The starting design is an 84-residue minibinder that lies against a DUF4440 domain-containing protein from Caenorhabditis, pairing its first strand with the target's backbone and resting its helices alongside. All structures and binding outcomes described here are computed predictions, not measurements.

Target sequence: MKLALFVLLSTFLFASAKQTKIPEDVAKGEELVRKVLKGIELRDRKIVGSVFEDSFVYEGCKNTKLGKKEVMDMIGSTDLPMAMVLESNTQILYMGPHKFTTLTTDFGRTTESEFVVSKNWKLQSGRMASC

Starting design: SERRLRVRFSLEAVIIAYMKLNGLKSLDELKEHLKKKFGGSKAIFEYFEEQIDLLADFEADDKELEKISPEDLPRFFIVEFRAD

Backbone model:
């Protein structure tokens, strides 16, 4: 089976989704994720850093905490092939005042992260939501 | 109310893809690789160790992980937006 065909079909289905009213908050959340991917593609740490508030902290299941520096170091170690795997196996669920029902085809376990988005449209904090 | 962004991904597919791209054949090798790569940051390493422990509950063994071909990784998510 050709991975490139799956990626193309996925992109086409996503792009051809019929117009429903997409909330502005959801569109802004998608923009944040795409900005991170763009920063990885361009190898530009400033672009990646622009997504996070300086006070950003991510909290794992066992009280593990990652600050902005640690998160940017993890992202900065991501190569382009791995970024493509993450993009192909990641979906954005935005839960603010709007809920989405998504159709997924799973390979094993999934995990979820939830982020608080600041008034400046940056990631203020995050946590592993699937504990 | 606060604005929140929620992201979901296939942990198993992502970890297996990472192992194949880096030539790692077991979860123990993955742990050592991550320790070498991120051992200067206790927080990063402990975060990855936590993720690996979640995967180990699948009872996958090293031989089963070795059999998985890169072409069998990862499955595409089909996303439909519904406002409800």
């Amino acid at each position: 089976m050709k991975l490139a065909l799956f990626v193309l079909l996925s992109t086409f289905l996503f792009a051809s989704a019929k117009q429903t009213k997409i909330p502005e908050d959801v569109a802004k959340g998608e923009e944040l994720v795409r900005k991170v991917l763009k920063g990885i593609e361009l190898r530009d740490r400033k672009i990646v850093g622009s997504v996070f508030e300086d006070s950003f902290v991510y909290e794992g299941c066992k009280n593990t905490k990652l600050g902005k520096k640690e998160v940017m170091d993890m992202i900065g170690s991501t190569d382009l092939p791995m970024a493509m795997v993450l993009e192909s196996n990641t979906q954005i669920l935005y839960m603010g005042p709007h809920k989405f029902t998504t159709l997924t085809t799973d390979f094993g376990r999934t995990t979820e992260s939830e982020f608080v988005v600041s008034k400046n449209w940056k990631l203020q904090s995050g946590r592993m939501a699937s504990c | 109310s606060e604005r929140r962004l929620r992201v979901r991904f296939s942990l198993e597919a992502v970890i297996i893809a990472y192992m194949k791209l880096n030539g790692l054949k077991s979860l123990d090798e993955l742990k050592e690789h991550l320790k070498k790569k991120f051992g200067g940051s206790k927080a990063i390493f402990e975060y990855f160790e936590e993720q690996i422990d979640l995967l180990a509950d699948f009872e996958a063994d090293d031989k089963e992980l070795e059999k998985i071909s890169p072409e069998d990784l990862p499955r595409f998510f089909i996303v439909e937006f519904r406002a409800d």

Along the binder's first strand, Arg3, Arg4, Arg6 and Arg8 form salt bridges with an acidic surface comprising target Asp25, Glu112 and Glu114. The first helix covers target Phe107 and Met82, while the third brings Ile44, Tyr47 and Phe48 around target Met74. On the second strand, binder Phe81 meets target Val26 and Phe100. Each candidate alters the best binder so far, called the reference, and is compared with it.

## Candidate 1

With methionine in place of Phe77 and arginine in place of Glu80, the design ranks about the same and is not kept. Binder residue 77 trades target Thr90 and Gln91 for Phe12. Arg80 reaches target Ser16 and Ile22, whereas the glutamate only grazes Thr101 and Thr102. These new contacts bring no net advantage.

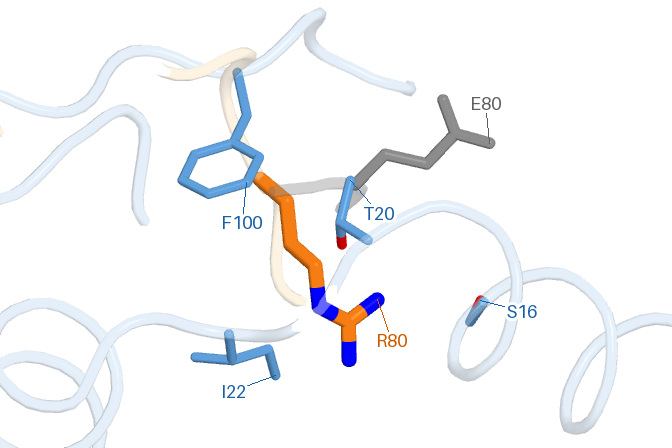
Arginine (orange) in place of Glu80 (gray, old binder overlaid on the new pose), with target Ser16, Ile22 and Phe100 in blue. Throughout, dashed lines are the polar contacts of just the one model drawn; a bond that most other predictions lack is treated as absent in the text.

## Candidate 2

Lysine in place of Arg3, glutamine in place of Val7 and glutamate in place of Asp53 rank far worse. No reliable pose emerges. In the reference, Arg3 pairs with target Asp25 and the Val7 backbone bonds to target Ser113, so disturbed strand pairing is one possible cause.

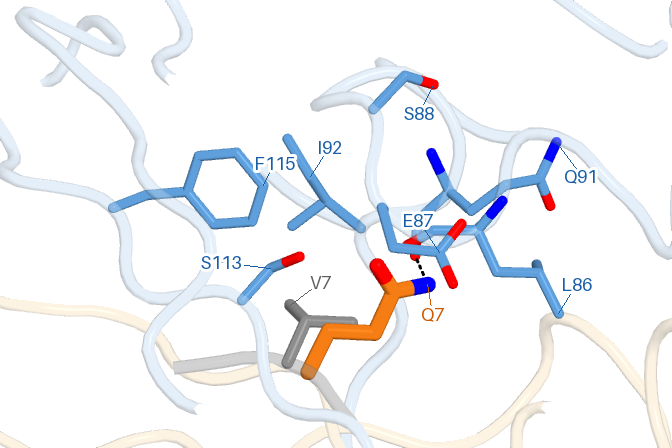
Glutamine in place of Val7, with target Gln91, Ser113 and Phe115.

## Candidate 3

Tryptophan in place of Leu11 and asparagine in place of Phe77 leave the ranking essentially unchanged, and the reference stands. Trp11 keeps the backbone bond to target Arg109 and adds contact with Thr110 and Thr111, while Asn77 finds no stable partner. Together with candidate 1, this suggests that the ring at binder position 77 is dispensable.

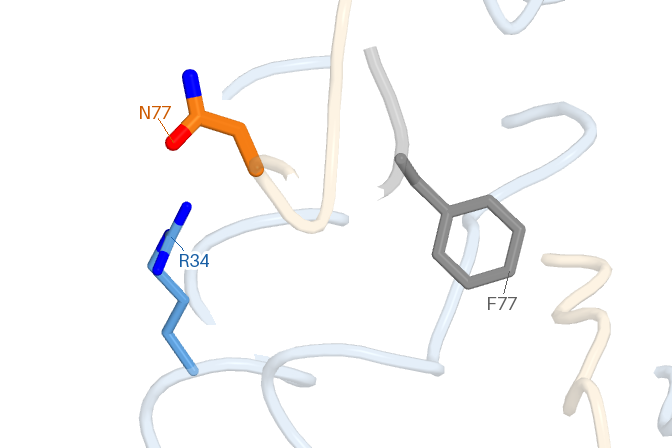
Asparagine in place of Phe77, with target Arg34 and the old binder overlaid on the new pose.

## Candidate 4

Tyrosine in place of Phe48 and aspartate in place of Glu50 rank about level with the reference and are not retained. Either ring contacts target Met74. The shorter Asp50 gives up hydrogen bonds to the backbone of target Cys61 and Lys62 but gains a salt bridge with Lys62, which may compensate.

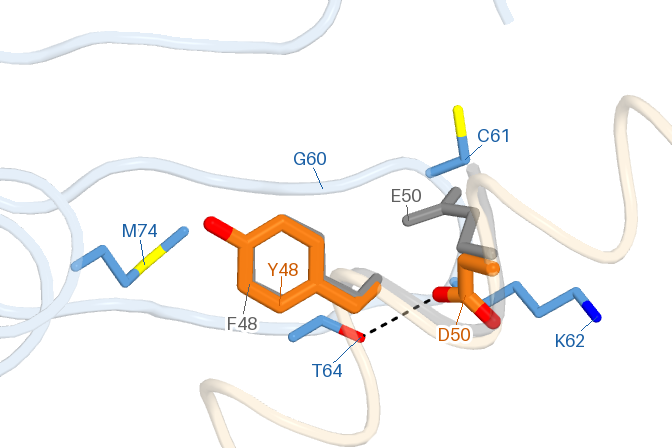
Aspartate in place of Glu50 and tyrosine in place of Phe48, with target Cys61, Lys62 and Met74.

## Candidate 5

This candidate carries phenylalanine in place of Tyr47, isoleucine in place of Pro74 and methionine in place of Phe77. It ranks better and becomes the reference.

Phe47, lacking the hydroxyl, keeps target Tyr58, Leu66 and Met74 and adds Met128. Where Pro74 only brushes target Asn89, Ile74 lies against Met84 and Val85. Residue 77 moves from target Thr90 and Gln91 to Ser88 and Thr104. Fuller coverage of nonpolar surface plausibly helps, although no substitution can be credited alone.

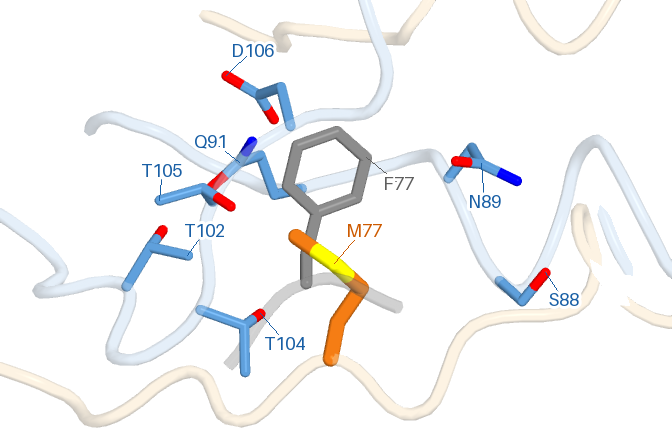
Methionine in place of Phe77, with target Ser88, Gln91 and Thr104.

## Candidate 6

Asparagine in place of Leu5, with alanine in place of both Arg6 and Ile44, ranks far worse. The binder cannot be placed with confidence. In the reference, Leu5 sits among target Ile92, Met95 and Phe115, Arg6 bridges target Glu112 and Glu114, and Ile44 covers target Met74. The substitutions probably remove nonpolar contact and charge pairing together.

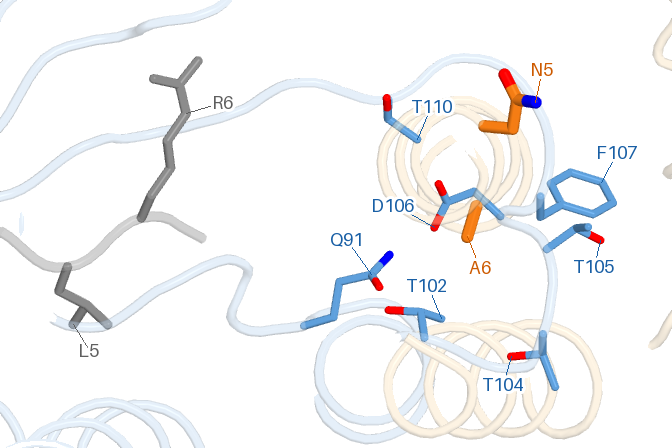
Alanine in place of Arg6 and asparagine in place of Leu5, overlaid on the earlier pose, with target Gln91, Thr104 and Asp106.

## Candidate 7

Given aspartate in place of Arg8, threonine in place of Glu12 and serine in place of Arg82, the binder ranks worse. Arg8 forms salt bridges with target Asp106 and Glu112, whereas Asp8 loses them and sets a negative charge beside Glu112. Binder residues 12 and 82 keep their backbone bonds, making the charge reversal a likely, though unisolated, cause.

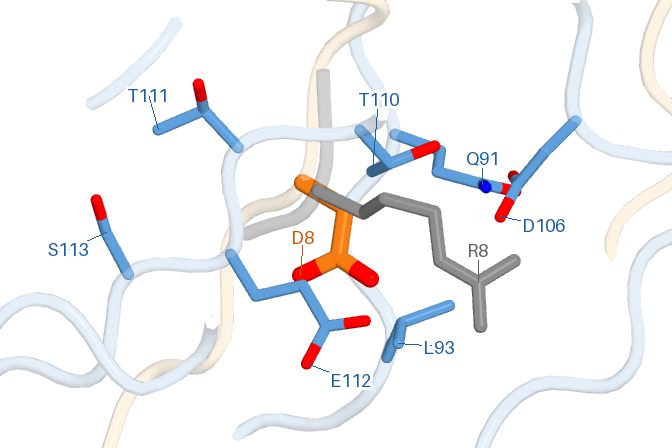
Aspartate in place of Arg8, with target Leu93, Asp106 and Glu112.

## Candidate 8

Tyrosine in place of Glu50 and histidine in place of Phe81 rank worse. Tyr50 stays against target Cys61 and Lys62 but lacks the glutamate's hydrogen bonds to their backbone and to Thr64. The more polar His81 scarcely reaches the target, whereas phenylalanine nestles among its Pro23, Val26, His98 and Phe100. Either loss could matter.

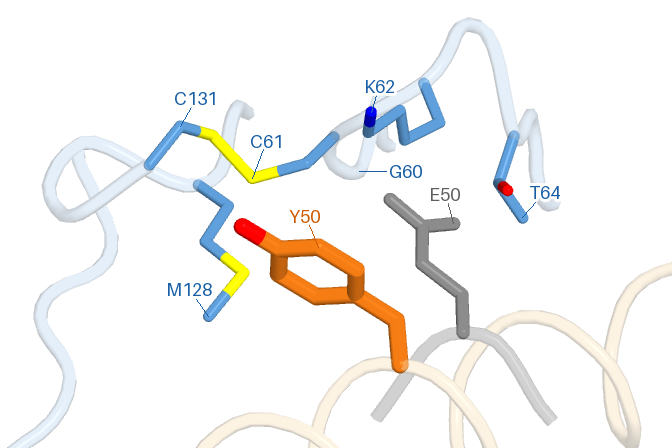
Tyrosine in place of Glu50, with target Cys61, Lys62 and Thr64.

## Candidate 9

With glutamate in place of both Arg6 and Arg8, the design ranks far worse. It has no dependable pose. The arginines pair with target Asp106, Glu112 and Glu114, so glutamates would be expected to turn attraction into repulsion, in keeping with candidate 7.

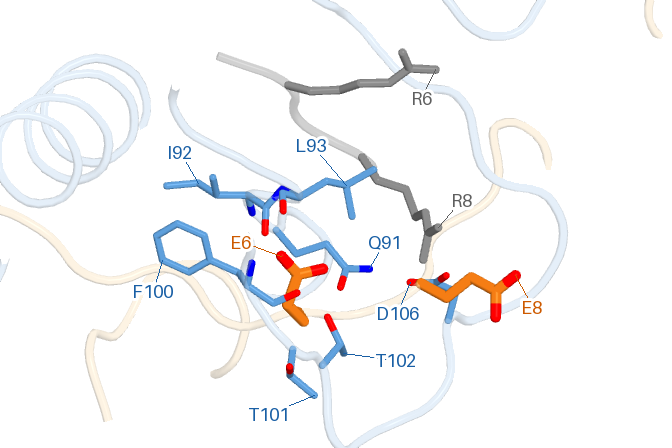
Glutamate in place of Arg6 and Arg8, overlaid on the earlier pose, with target Gln91, Leu93 and Asp106.

## Candidate 10

Asparagine in place of both Asp53 and Leu55, in the third helix, ranks worse. Neutral Asn53 loses the salt bridge with target Lys62. Asn55 still contacts target Arg109, but asparagine generally suits a helix less well than leucine, so both charge and helix stability may contribute.

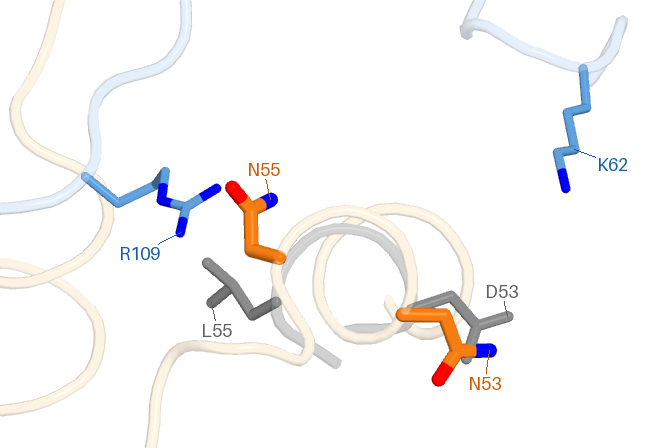
Asparagine in place of Asp53 and Leu55, with target Lys62 and Arg109.

## Candidate 11

Combining aspartate in place of Glu12, glutamate in place of Ala13 and lysine in place of Ile78 gives a design that ranks far worse. In the first helix, residue 12 loses target Gly108, residue 13 loses target Asn89, and the unchanged Ile16 leaves target Phe107. Lys78 touches target Met84 instead of pairing with Leu103. Added charge near these nonpolar surfaces may be poorly tolerated.

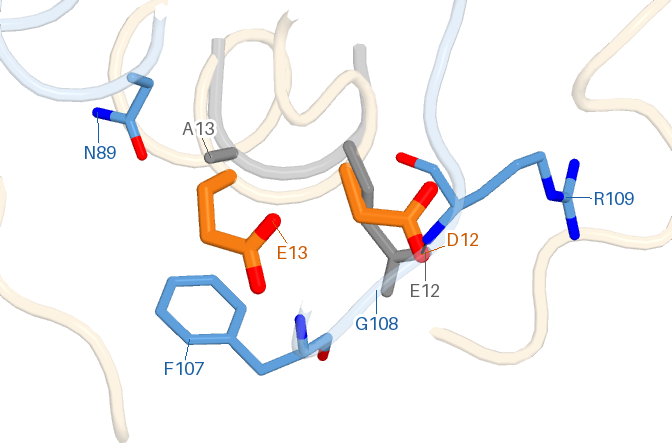
Aspartate in place of Glu12 and glutamate in place of Ala13, with target Asn89, Phe107, Gly108 and Arg109.

## Candidate 12

Asparagine in place of Leu21, histidine in place of Arg75 and alanine in place of Val79 rank far worse. In the reference, these positions contact target Met82, Phe107 and Phe100, respectively. Smaller side chains may cover those hydrophobic residues poorly, but the pose is too uncertain to tell.

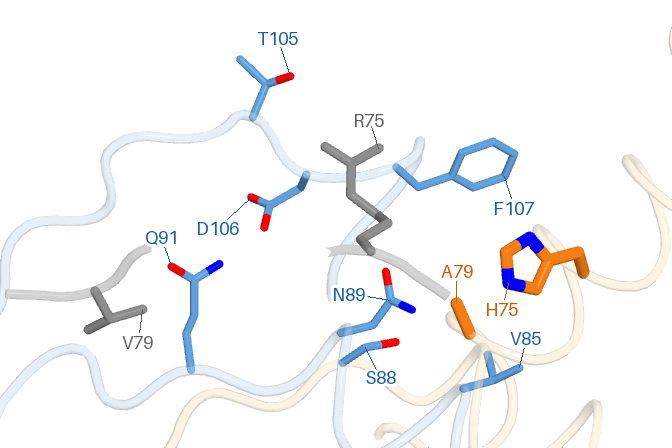
Histidine in place of Arg75 and alanine in place of Val79, overlaid on the earlier pose, with target Ser88, Thr105 and Phe107.

## Candidate 13

With tyrosine in place of both Phe9 and Arg75, the binder ranks far worse. Tyr9 preserves the contacts with target Thr90 and Thr111, although nearby binder Ser10 and Glu12 lose some of theirs. Tyr75 retains none of the arginine's interactions with target Ser88, Thr105 and Phe107. The cost could arise in the loop or from accommodating the new hydroxyl at position 9.

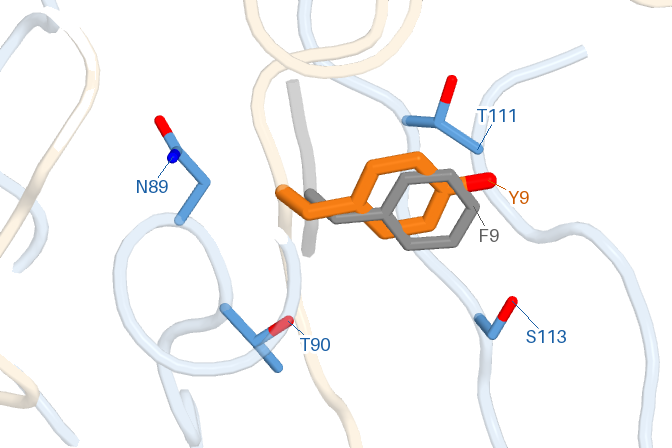
Tyrosine in place of Phe9, with target Asn89, Thr90 and Thr111.

## Candidate 14

Arginine in place of Ile78 and valine in place of Phe81 rank far worse. Arg78 loses both the backbone bond and the side-chain contact with target Leu103. The small Val81 keeps target Phe100 but no longer reaches Pro23, Val26 or His98. Both changes appear to loosen the second strand's modelled hold.

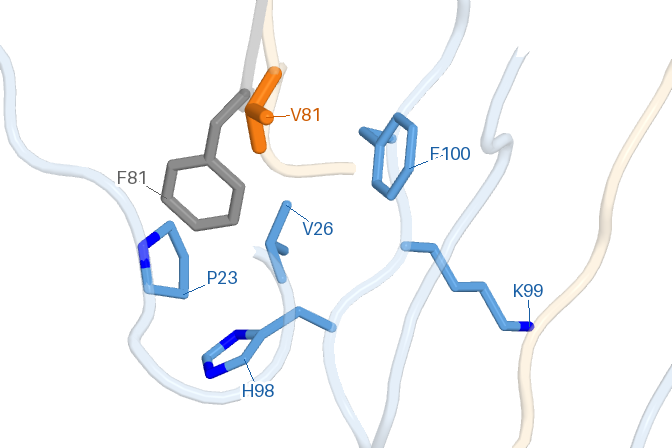
Valine in place of Phe81, with target Pro23, Val26, His98 and Phe100.

## Candidate 15

Proline in place of Arg75 and isoleucine in place of Phe76 rank better, and both are carried forward. The pose shifts. Residue 75 exchanges target Ser88, Thr105 and Phe107 for a backbone hydrogen bond with Ala83. Ile76 settles against target Leu103 and Thr104, where phenylalanine makes only glancing contact.

Elsewhere, binder Leu5 gains target Val33 and binder Arg8 pairs with target Glu87, while the first strand loses backbone bonds to target Leu93 and Gly96. Proline restricts the loop and isoleucine favors strand geometry, which together may promote the new arrangement. Arg75 is evidently replaceable in this combination.

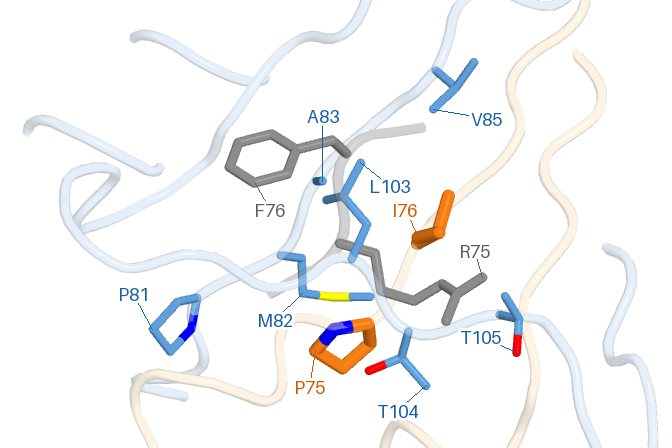
Proline in place of Arg75 and isoleucine in place of Phe76, with target Ala83, Leu103 and Thr104 and the old binder overlaid on the new pose.

## Candidate 16

With asparagine in place of Ser10 and threonine in place of Glu12, the design ranks worse. Residue 10 trades a hydrogen bond to the backbone of target Phe107 for backbone pairing with Asn89. Thr12 still bonds to target Arg109 but no longer rests against it. The pose shifts, breaking the salt bridge between binder Arg8 and target Glu87 while adding nonpolar contacts along the first helix. These mixed changes do not clearly explain the result.

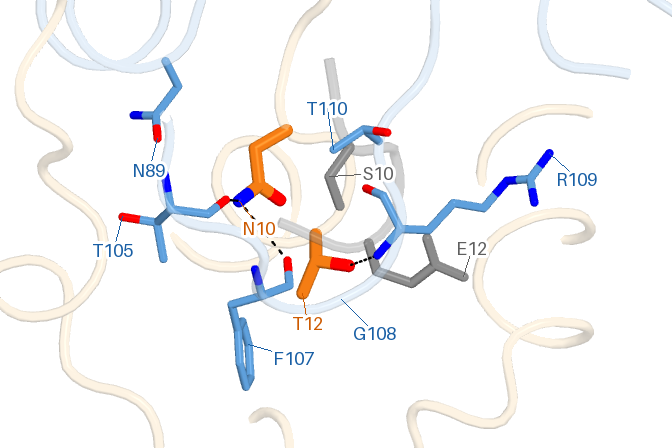
Threonine in place of Glu12 and asparagine in place of Ser10, with target Asn89, Phe107 and Arg109 and the old binder overlaid on the new pose.

## Final design and target preferences

Candidate 15 is the best overall, carrying Phe47, Ile74, Pro75, Ile76 and Met77. It ranks far better than the starting design, and its interface is predicted with moderate confidence.

Final design: SERRLRVRFSLEAVIIAYMKLNGLKSLDELKEHLKKKFGGSKAIFEFFEEQIDLLADFEADDKELEKISPEDLIPIMIVEFRAD

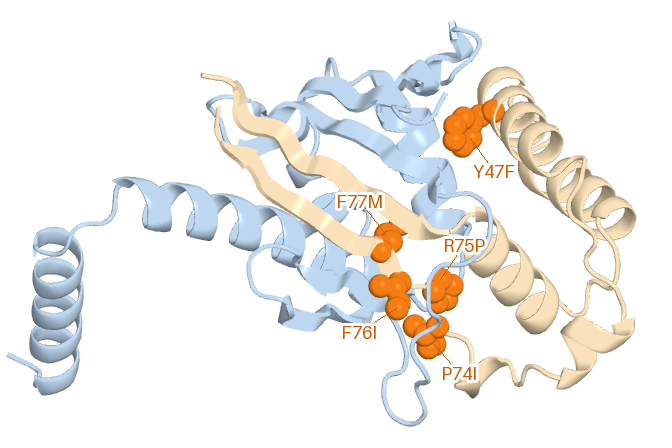
The final complex, with the target pale blue, the binder pale orange and side chains that differ from the start as orange spheres.

Because the substitutions come in groups, preferences at single positions are inferences. The predictions favor a first strand that pairs with the target's backbone from Thr111 to Val117, with nonpolar Leu5, Val7 and Phe9, and with arginines at positions 6 and 8 facing target Glu87, Glu112 and Glu114. Binder Ser10, Glu12, Ala13 and Ile16 fit the target loop around Phe107. In the third helix, the favored pattern is hydrophobic or aromatic side chains at 44, 47 and 48 around target Met74, and acids at 50 and 53 beside target Lys62.

The predictions also favor a largely nonpolar binder loop and second strand, with residues 74 to 79 running along target Met82 to Glu87 and Leu103, and a large hydrophobic ring at 81 against target Val26 and Trp121. They disfavor designs with acids at binder positions 6 or 8, a positive charge at 78, loss of the acid at 50 or 53, or smaller or more polar side chains at 5, 21 and 81.